# A nanobody against an alphaproteobacterial restriction system protein

The nanobody covers a mostly helical surface on a restriction system protein from Alphaproteobacteria. Aromatic side chains and lysines make up much of the patch, with a strand and loops at its edges.

Target sequence: MAIRDVQTLMLPVLREAAADEVRIGDVVERLTNNFHLTSEERSHLLPSGRQTTFANRVHWAKSYLGKAGIVELTRRAHFRITARGREVLAQPPDRIDIKYLTRFPEF

Starting nanobody (VHH): EVQLVESGGGLVQPGGSLRLSCVGSGRIFNFMNVGWYRQAPGQEPEFLARIYVEDYTDYADSVKGRFTISRDLAKSTVYLQMDYLKPEDTAVYYCNAESPYSEEPAWGQGTQVTVSS

Modelled complex:
Amino acid sequence: MAIRDVQTLMLPVLREAAADEVRIGDVVERLTNNFHLTSEERSHLLPSGRQTTFANRVHWAKSYLGKAGIVELTRRAHFRITARGREVLAQPPDRIDIKYLTRFPEF
Amino acid sequence: EVQLVESGGGLVQPGGSLRLSCVGSGRIFNFMNVGWYRQAPGQEPEFLARIYVEDYTDYADSVKGRFTISRDLAKSTVYLQMDYLKPEDTAVYYCNAESPYSEEPAWGQGTQVTVSS
Repeated sequence: MAIRDVQTLMLPVLREAAADEVRIGDVVERLTNNFHLTSEERSHLLPSGRQTTFANRVHWAKSYLGKAGIVELTRRAHFRITARGREVLAQPPDRIDIKYLTRFPEF
Repeated sequence: EVQLVESGGGLVQPGGSLRLSCVGSGRIFNFMNVGWYRQAPGQEPEFLARIYVEDYTDYADSVKGRFTISRDLAKSTVYLQMDYLKPEDTAVYYCNAESPYSEEPAWGQGTQVTVSS
């Protein structure tokens, strides 16, 4: 299910943004390698044919972190960790999921 | 599946204003990106504005400064405020919504906007 995939990616995406501003395309690349996706998984497309399923899930993970105020957009396709995001990483849950995000009023 | 209903269209004089509403079913609507589009007879659909789950917005150049998209989470509603309306804004206006659950965007049935003297 697509939302469960997003829920496995939110903590990894946050960790990629911990040190400095990151570009979402670079995050997709690094996580593709870190999860050791098979050739089939890397190439699997959404029905539109314009985006891989994994890239789509990484983008949505970033969006939900943004809705929760854990990351913020800095410029086109770039984002960074917020102070709230650093607090999350100081005491990280096993997984950032939708239930965890409901603790934040913006979510 | 999310259901979307547009409303707020009608007849307005040039220079007038209208506010369109896109009401979505269920709380999932608050976790979706929502866009507004329009289509006039004989023309291709035109993107107007989008509001993202993070609450930032994009606008087409053709409407920037005249149209404003906004979201009311409590009402599960996205608005398109349209100011300084011109006859060329006459069209059927549609909203759509997408989420990580959606293979394709959900669309409403549309609401007619007519700008004429």

Numbering is sequential along each chain, with no antibody scheme applied. The binder's three CDR loops gather around a target helix bearing Trp60, Lys62, Ser63, Tyr64, Gly66 and Lys67, and reach out to target Val6, Pro47, Leu73 and Phe107.

Every structure and outcome here is computed, and none is measured. Each round makes one swap in the parent, the best binder design so far.

## 1. Tyr56Met

Binder Tyr56, in CDR2, rests against target Leu73 on the strand. Here its swap to methionine is examined. Predicted binding is greatly diminished by it.

The variant has no reliable pose, so its contacts cannot be read. A flexible thioether may be a poor substitute for a broad, rigid ring against the leucine. Tyr56 stays.

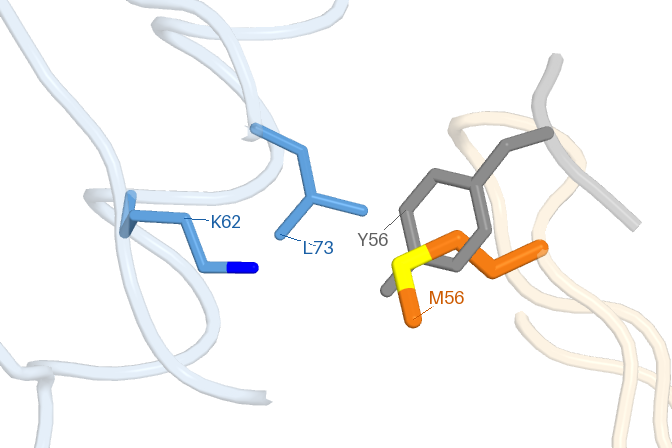
Tyr56Met beside target Lys62 and Leu73, with the old side chain in gray, the new one in orange and target residues in blue. Dashes in these pictures mark polar contacts in a single prediction; the discussion ignores those that don't recur across predictions.

## 2. Tyr101Asn

Binder Tyr101, in CDR3, has no steady contact with the target. Model output for Tyr101Asn: severely impaired binding.

The complex no longer settles into a dependable arrangement. No lost contact explains this, though a large ring could be supporting the loop in a way that a small amide cannot. The parent is unchanged.

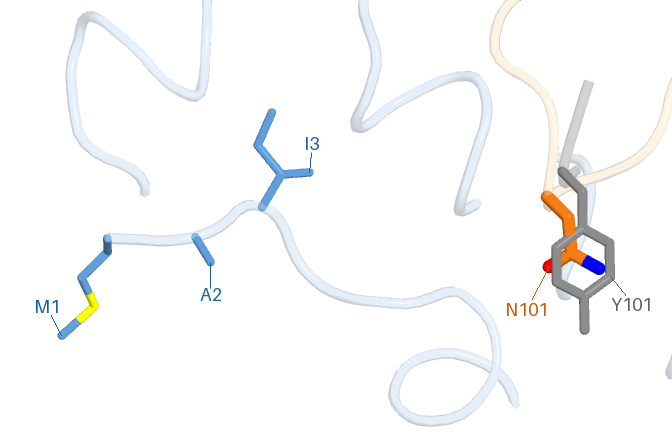
Tyr101Asn near target Met1, Ala2 and Ile3.

## 3. Tyr101Asp

The same binder tyrosine, without a regular partner on the target, now becomes a negatively charged aspartate. The predicted call on Tyr101Asp: worse.

Asp101 finds no lasting contact either. Together with the asparagine result, this suggests that short polar side chains suit the position poorly, charged or not. The swap is dropped.

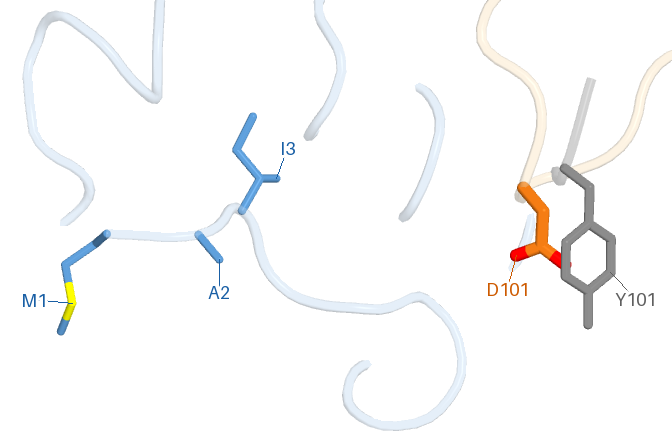
Tyr101Asp with target Met1, Ala2 and Ile3.

## 4. Asn30Leu

Binder Asn30, in CDR1, shares a backbone hydrogen bond with target Lys67. In terms of predicted binding, Asn30Leu is a step backward from the parent.

Leu30 loses that bond and makes no consistent contact in its place. Asparagine readily adopts turn geometries that are less comfortable for leucine, so the swap may shift the local backbone. Asn30 is retained.

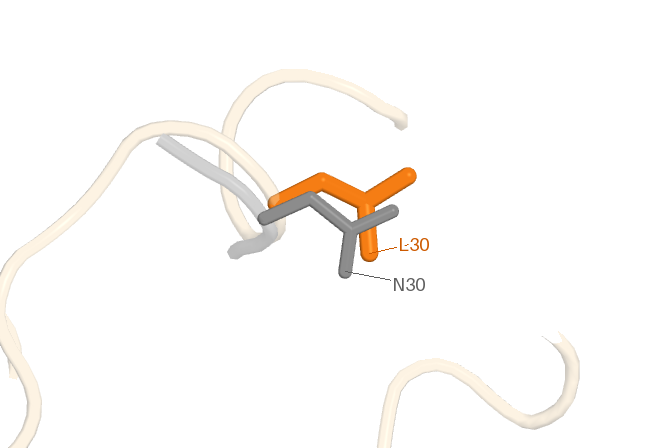
Asn30Leu, with no target residue close enough to be drawn.

## 5. Pro100Val

Binder Pro100, in CDR3, nestles among target Val6, Trp60 and Tyr64. Note on Pro100Val: computed binding goes down sharply.

No trustworthy pose emerges. Valine is nonpolar and close to proline in size, so hydrophobicity alone seems insufficient. Proline's ring also restrains the backbone, and probably shapes the loop to fit the target's aromatic pair. The starting design remains the parent.

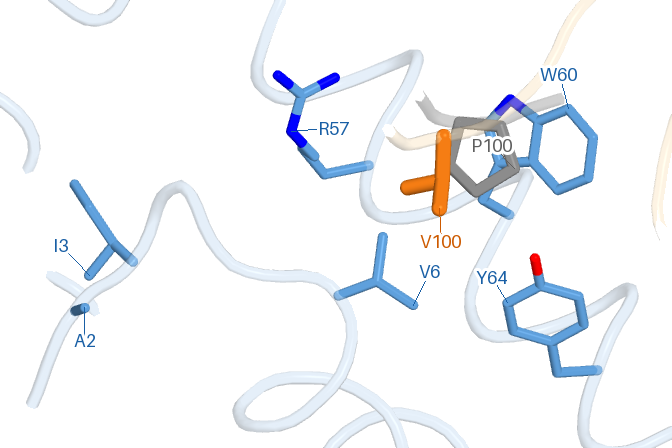
Pro100Val among target Val6, Arg57, Trp60 and Tyr64.

## 6. Tyr101Trp

Binder Tyr101, still lacking a steady target contact, is exchanged for the larger aromatic tryptophan. Tyr101Trp seems to enhance affinity in the prediction.

Trp101 lies against target Tyr64 and Ile98. The indole probably spans a gap to nonpolar surface that tyrosine does not hold and that asparagine and aspartate are too short and polar to use. The swap is carried forward into a new parent.

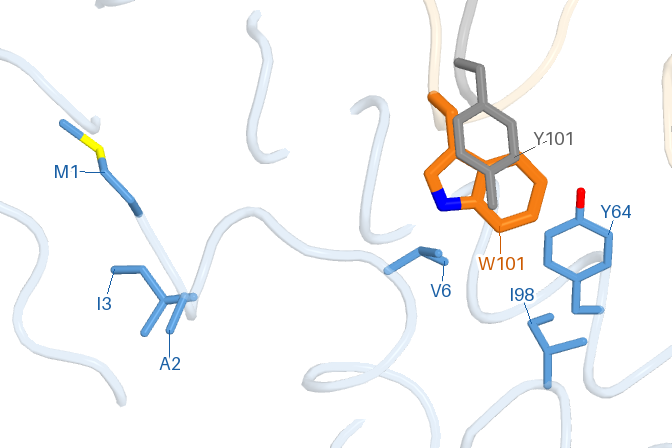
Tyr101Trp with target residues including Val6, Tyr64 and Ile98.

## 7. Asn33Asp

Binder Asn33, in CDR1, sits against target Trp60. Here Asn33Asp is examined in the Trp101 parent. Modelled binding is strongly diminished by it.

Asp33 still touches Trp60, so the contacts do not account for the loss. The two side chains have nearly the same shape, which points to charge: a carboxylate is costly to shield from water beside an indole. Asn33 stays.

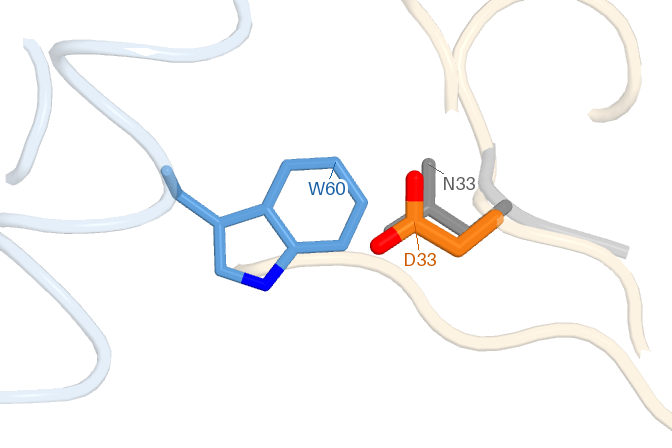
Asn33Asp next to target Trp60.

## 8. Pro100Lys

In the current parent, binder Pro100 contacts target Val6, Trp60 and Tyr64 and also makes a backbone hydrogen bond to target Arg57. Model output for Pro100Lys: heavily impaired binding.

The binder cannot be placed with confidence. As with valine, loss of the ring is a likely cause, and a positive charge near Arg57 may add to the cost. The swap is discarded.

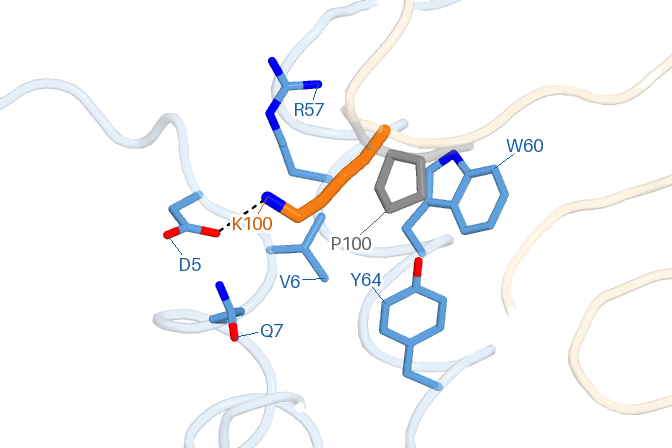
Pro100Lys amid target residues including Val6, Arg57, Trp60 and Tyr64.

## 9. Tyr56Leu

Leucine replaces the binder tyrosine that leans on target Leu73. The predicted call on Tyr56Leu: far worse.

The resulting pose is too uncertain to interpret. Leucines often pair well, but here, as with methionine, a nonpolar chain apparently cannot supply what tyrosine does, whether that is reach, a flat face or support for CDR2. The parent stands.

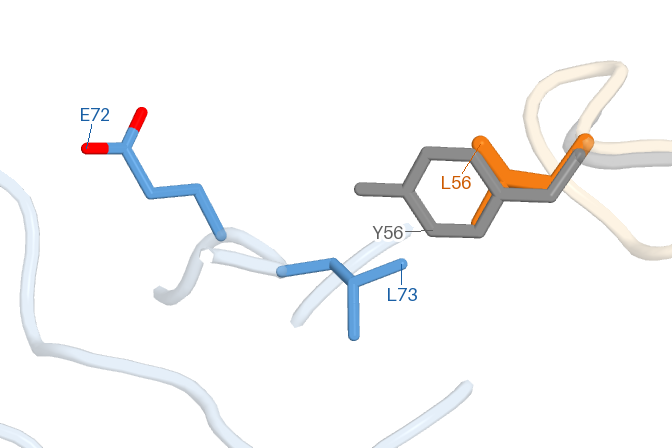
Tyr56Leu laid onto the parent's pose, beside target Glu72 and Leu73.

## 10. Ser99Leu

Binder Ser99, just before the CDR3 proline, only grazes target Trp60. In terms of expected binding, Ser99Leu is a long step backward from the parent.

No well-defined complex results. A light contact need not mean that there is room to fill: the loop may require a small residue here, or the serine hydroxyl itself. Ser99 is kept.

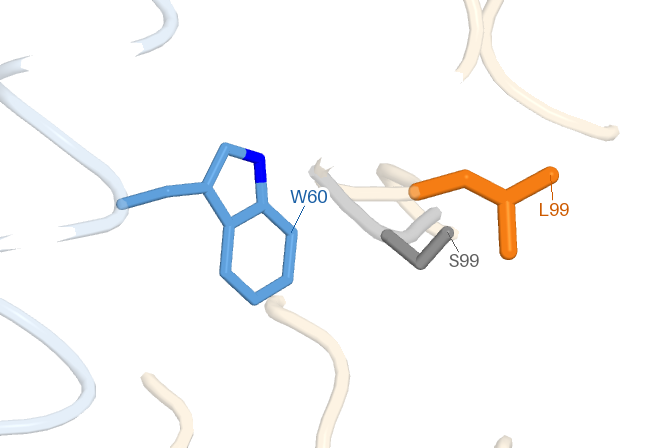
Ser99Leu beside target Trp60.

## 11. Ser99Tyr

An aromatic ring now replaces the binder serine at the fringe of target Trp60. Note on Ser99Tyr: predicted binding goes down steeply.

Without a credible pose, there is no evidence of stacking on the tryptophan. Tyrosine restores a hydroxyl, but much farther from the backbone, and its bulk may crowd the loop. The parent is unchanged.

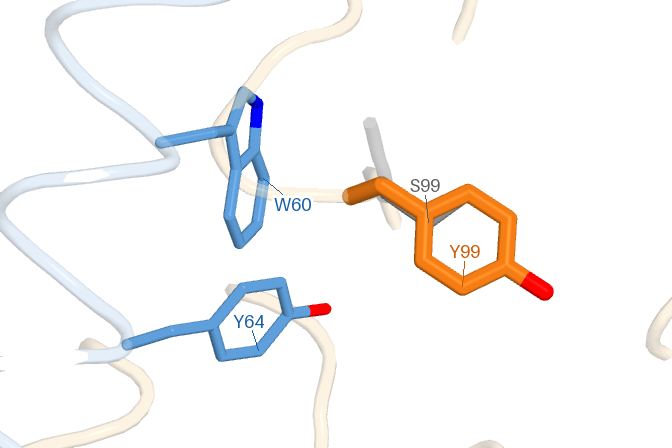
Ser99Tyr superimposed on the parent's pose, with target Trp60 and Tyr64.

## 12. Tyr56Val

Binder Tyr56, the partner of target Leu73, is shortened to a branched valine. Tyr56Val seems to diminish modelled affinity by a wide margin.

Val56 keeps no stable contact with the target and is probably too short to reach Leu73. Methionine, leucine and valine all fare badly, which suggests a need for the ring, although its role is not separated from that of the hydroxyl. Tyr56 remains.

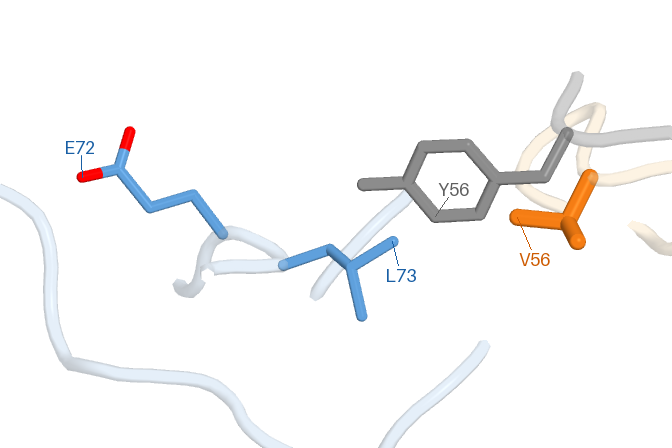
Tyr56Val near target Glu72 and Leu73.

## 13. Pro100Ile

Binder Pro100 fits against target Val6, Trp60 and Tyr64, with its backbone bond to target Arg57. Here Pro100Ile is examined. Computed binding is much diminished by it.

The placement of the binder is again uncertain. More nonpolar surface than valine offers does not help, supporting the inference that proline's compact shape and backbone restraint are what count. The swap is dropped.

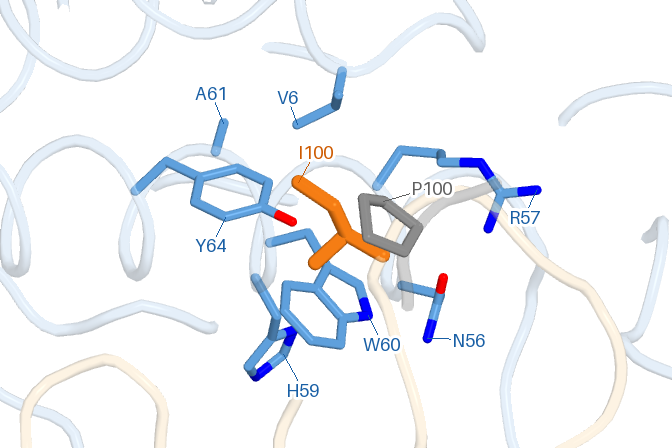
Pro100Ile laid onto the parent's pose, among target residues including Val6, Arg57, Trp60 and Tyr64.

## 14. Ser99His

Binder Ser99, in glancing contact with target Trp60, becomes histidine, which has a polar ring. Model output for Ser99His: greatly impaired binding.

His99 still only brushes Trp60, while binder Trp101 gains a contact with target Gln7. Neither explains the loss directly, but the new contact could reflect a displaced CDR3. Added bulk is the feature shared with leucine and tyrosine. Ser99 stays.

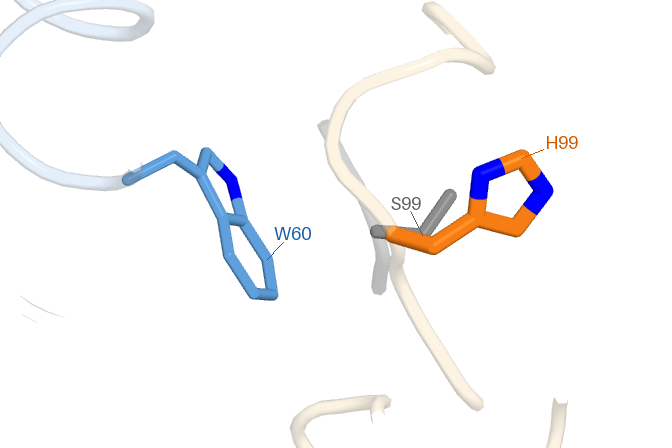
Ser99His alongside target Trp60.

## 15. Phe31Leu

Binder Phe31, in CDR1, presses against target Tyr64, Lys67 and Phe107 and makes a backbone hydrogen bond to Tyr64. The predicted call on Phe31Leu: better.

Leu31 keeps the same partners and the hydrogen bond, so the contacts leave the gain unexplained. A smaller hydrophobic side chain may fit more easily between the target's rings and the aliphatic stem of Lys67. Leu31 joins Trp101 in the new parent.

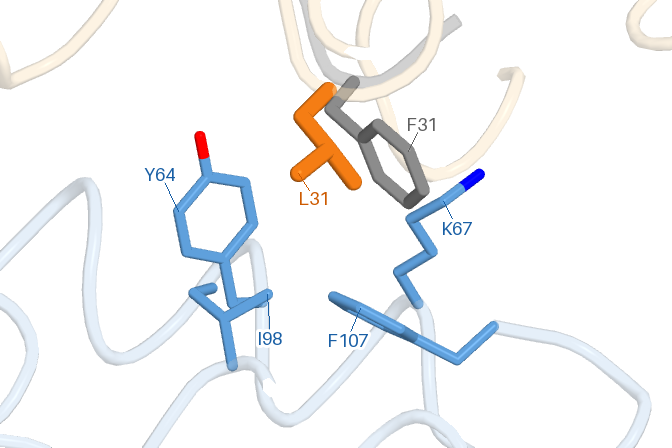
Phe31Leu among target Tyr64, Lys67, Ile98 and Phe107.

## 16. Glu54Tyr

Binder Glu54, in CDR2, forms a salt bridge with target Lys62 and a hydrogen bond to target Ser63, and lies along Ser63 and Gly66. In terms of predicted binding, Glu54Tyr is a large step backward from the parent.

No convincing pose is found. A neutral tyrosine cannot form the salt bridge, and its ring may be too bulky to lie so close to the helix. Glu54 is retained.

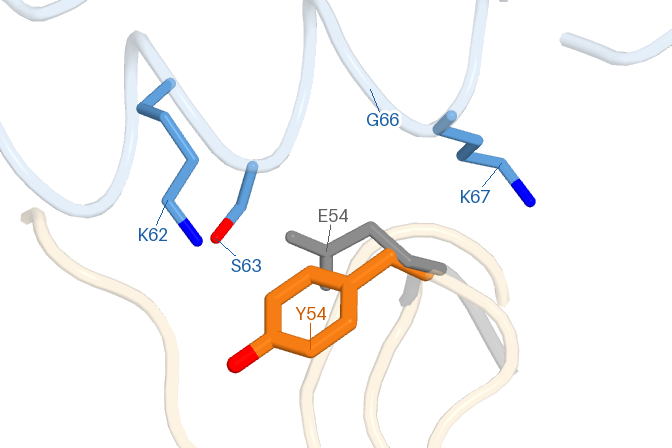
Glu54Tyr overlaid on the parent's pose, with target Lys62, Ser63, Gly66 and Lys67.

## The best design

The best design carries Tyr101Trp and Phe31Leu, each of which improves the prediction when added to its parent. It is predicted to bind far better than the starting nanobody, and its interface is modelled with confidence.

Final sequence: EVQLVESGGGLVQPGGSLRLSCVGSGRIFNLMNVGWYRQAPGQEPEFLARIYVEDYTDYADSVKGRFTISRDLAKSTVYLQMDYLKPEDTAVYYCNAESPWSEEPAWGQGTQVTVSS

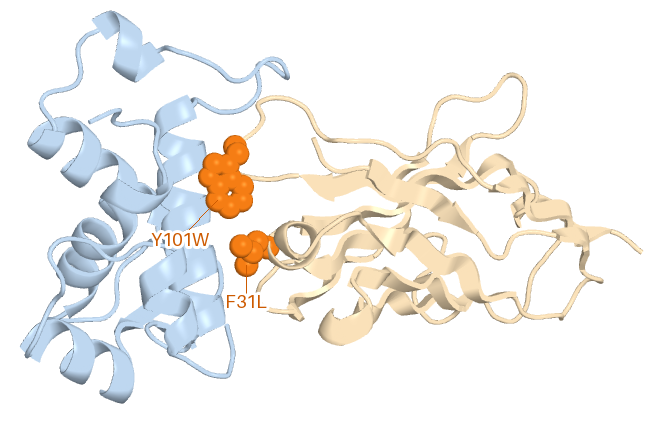
The whole final complex, with the target in pale blue, the binder in pale orange and the binder's Leu31 and Trp101 side chains as orange spheres.

## What this target wants from a binder

The predictions favor closely fitted nonpolar side chains around target Trp60 and Tyr64. Binder position 101 does best with tryptophan, which reaches target Val6, Tyr64 and Ile98 in the final complex. Position 31 prefers leucine to phenylalanine against target Tyr64, Lys67 and Phe107. Position 100 favors proline, while a small Ser99 and a neutral Asn33 suit the space beside target Trp60.

In CDR2, the predictions favor glutamate at 54 for target Lys62 and Ser63, and tyrosine at 56 for target Leu73. Binder Asn30 is preferred to leucine, although it is not among the final contacts. Binder Val53 meets target Trp60, Ser63 and Tyr64, and binder Glu103 and Glu104 touch target Pro47, but these positions are untested.

The swaps that the predictions disfavor are those that add bulk at binder position 99, put a negative charge at 33, or place short polar residues at 101 or aliphatic ones at 56. Giving up the proline at 100, or trading the carboxylate at 54 for a ring, is also expected to cost heavily.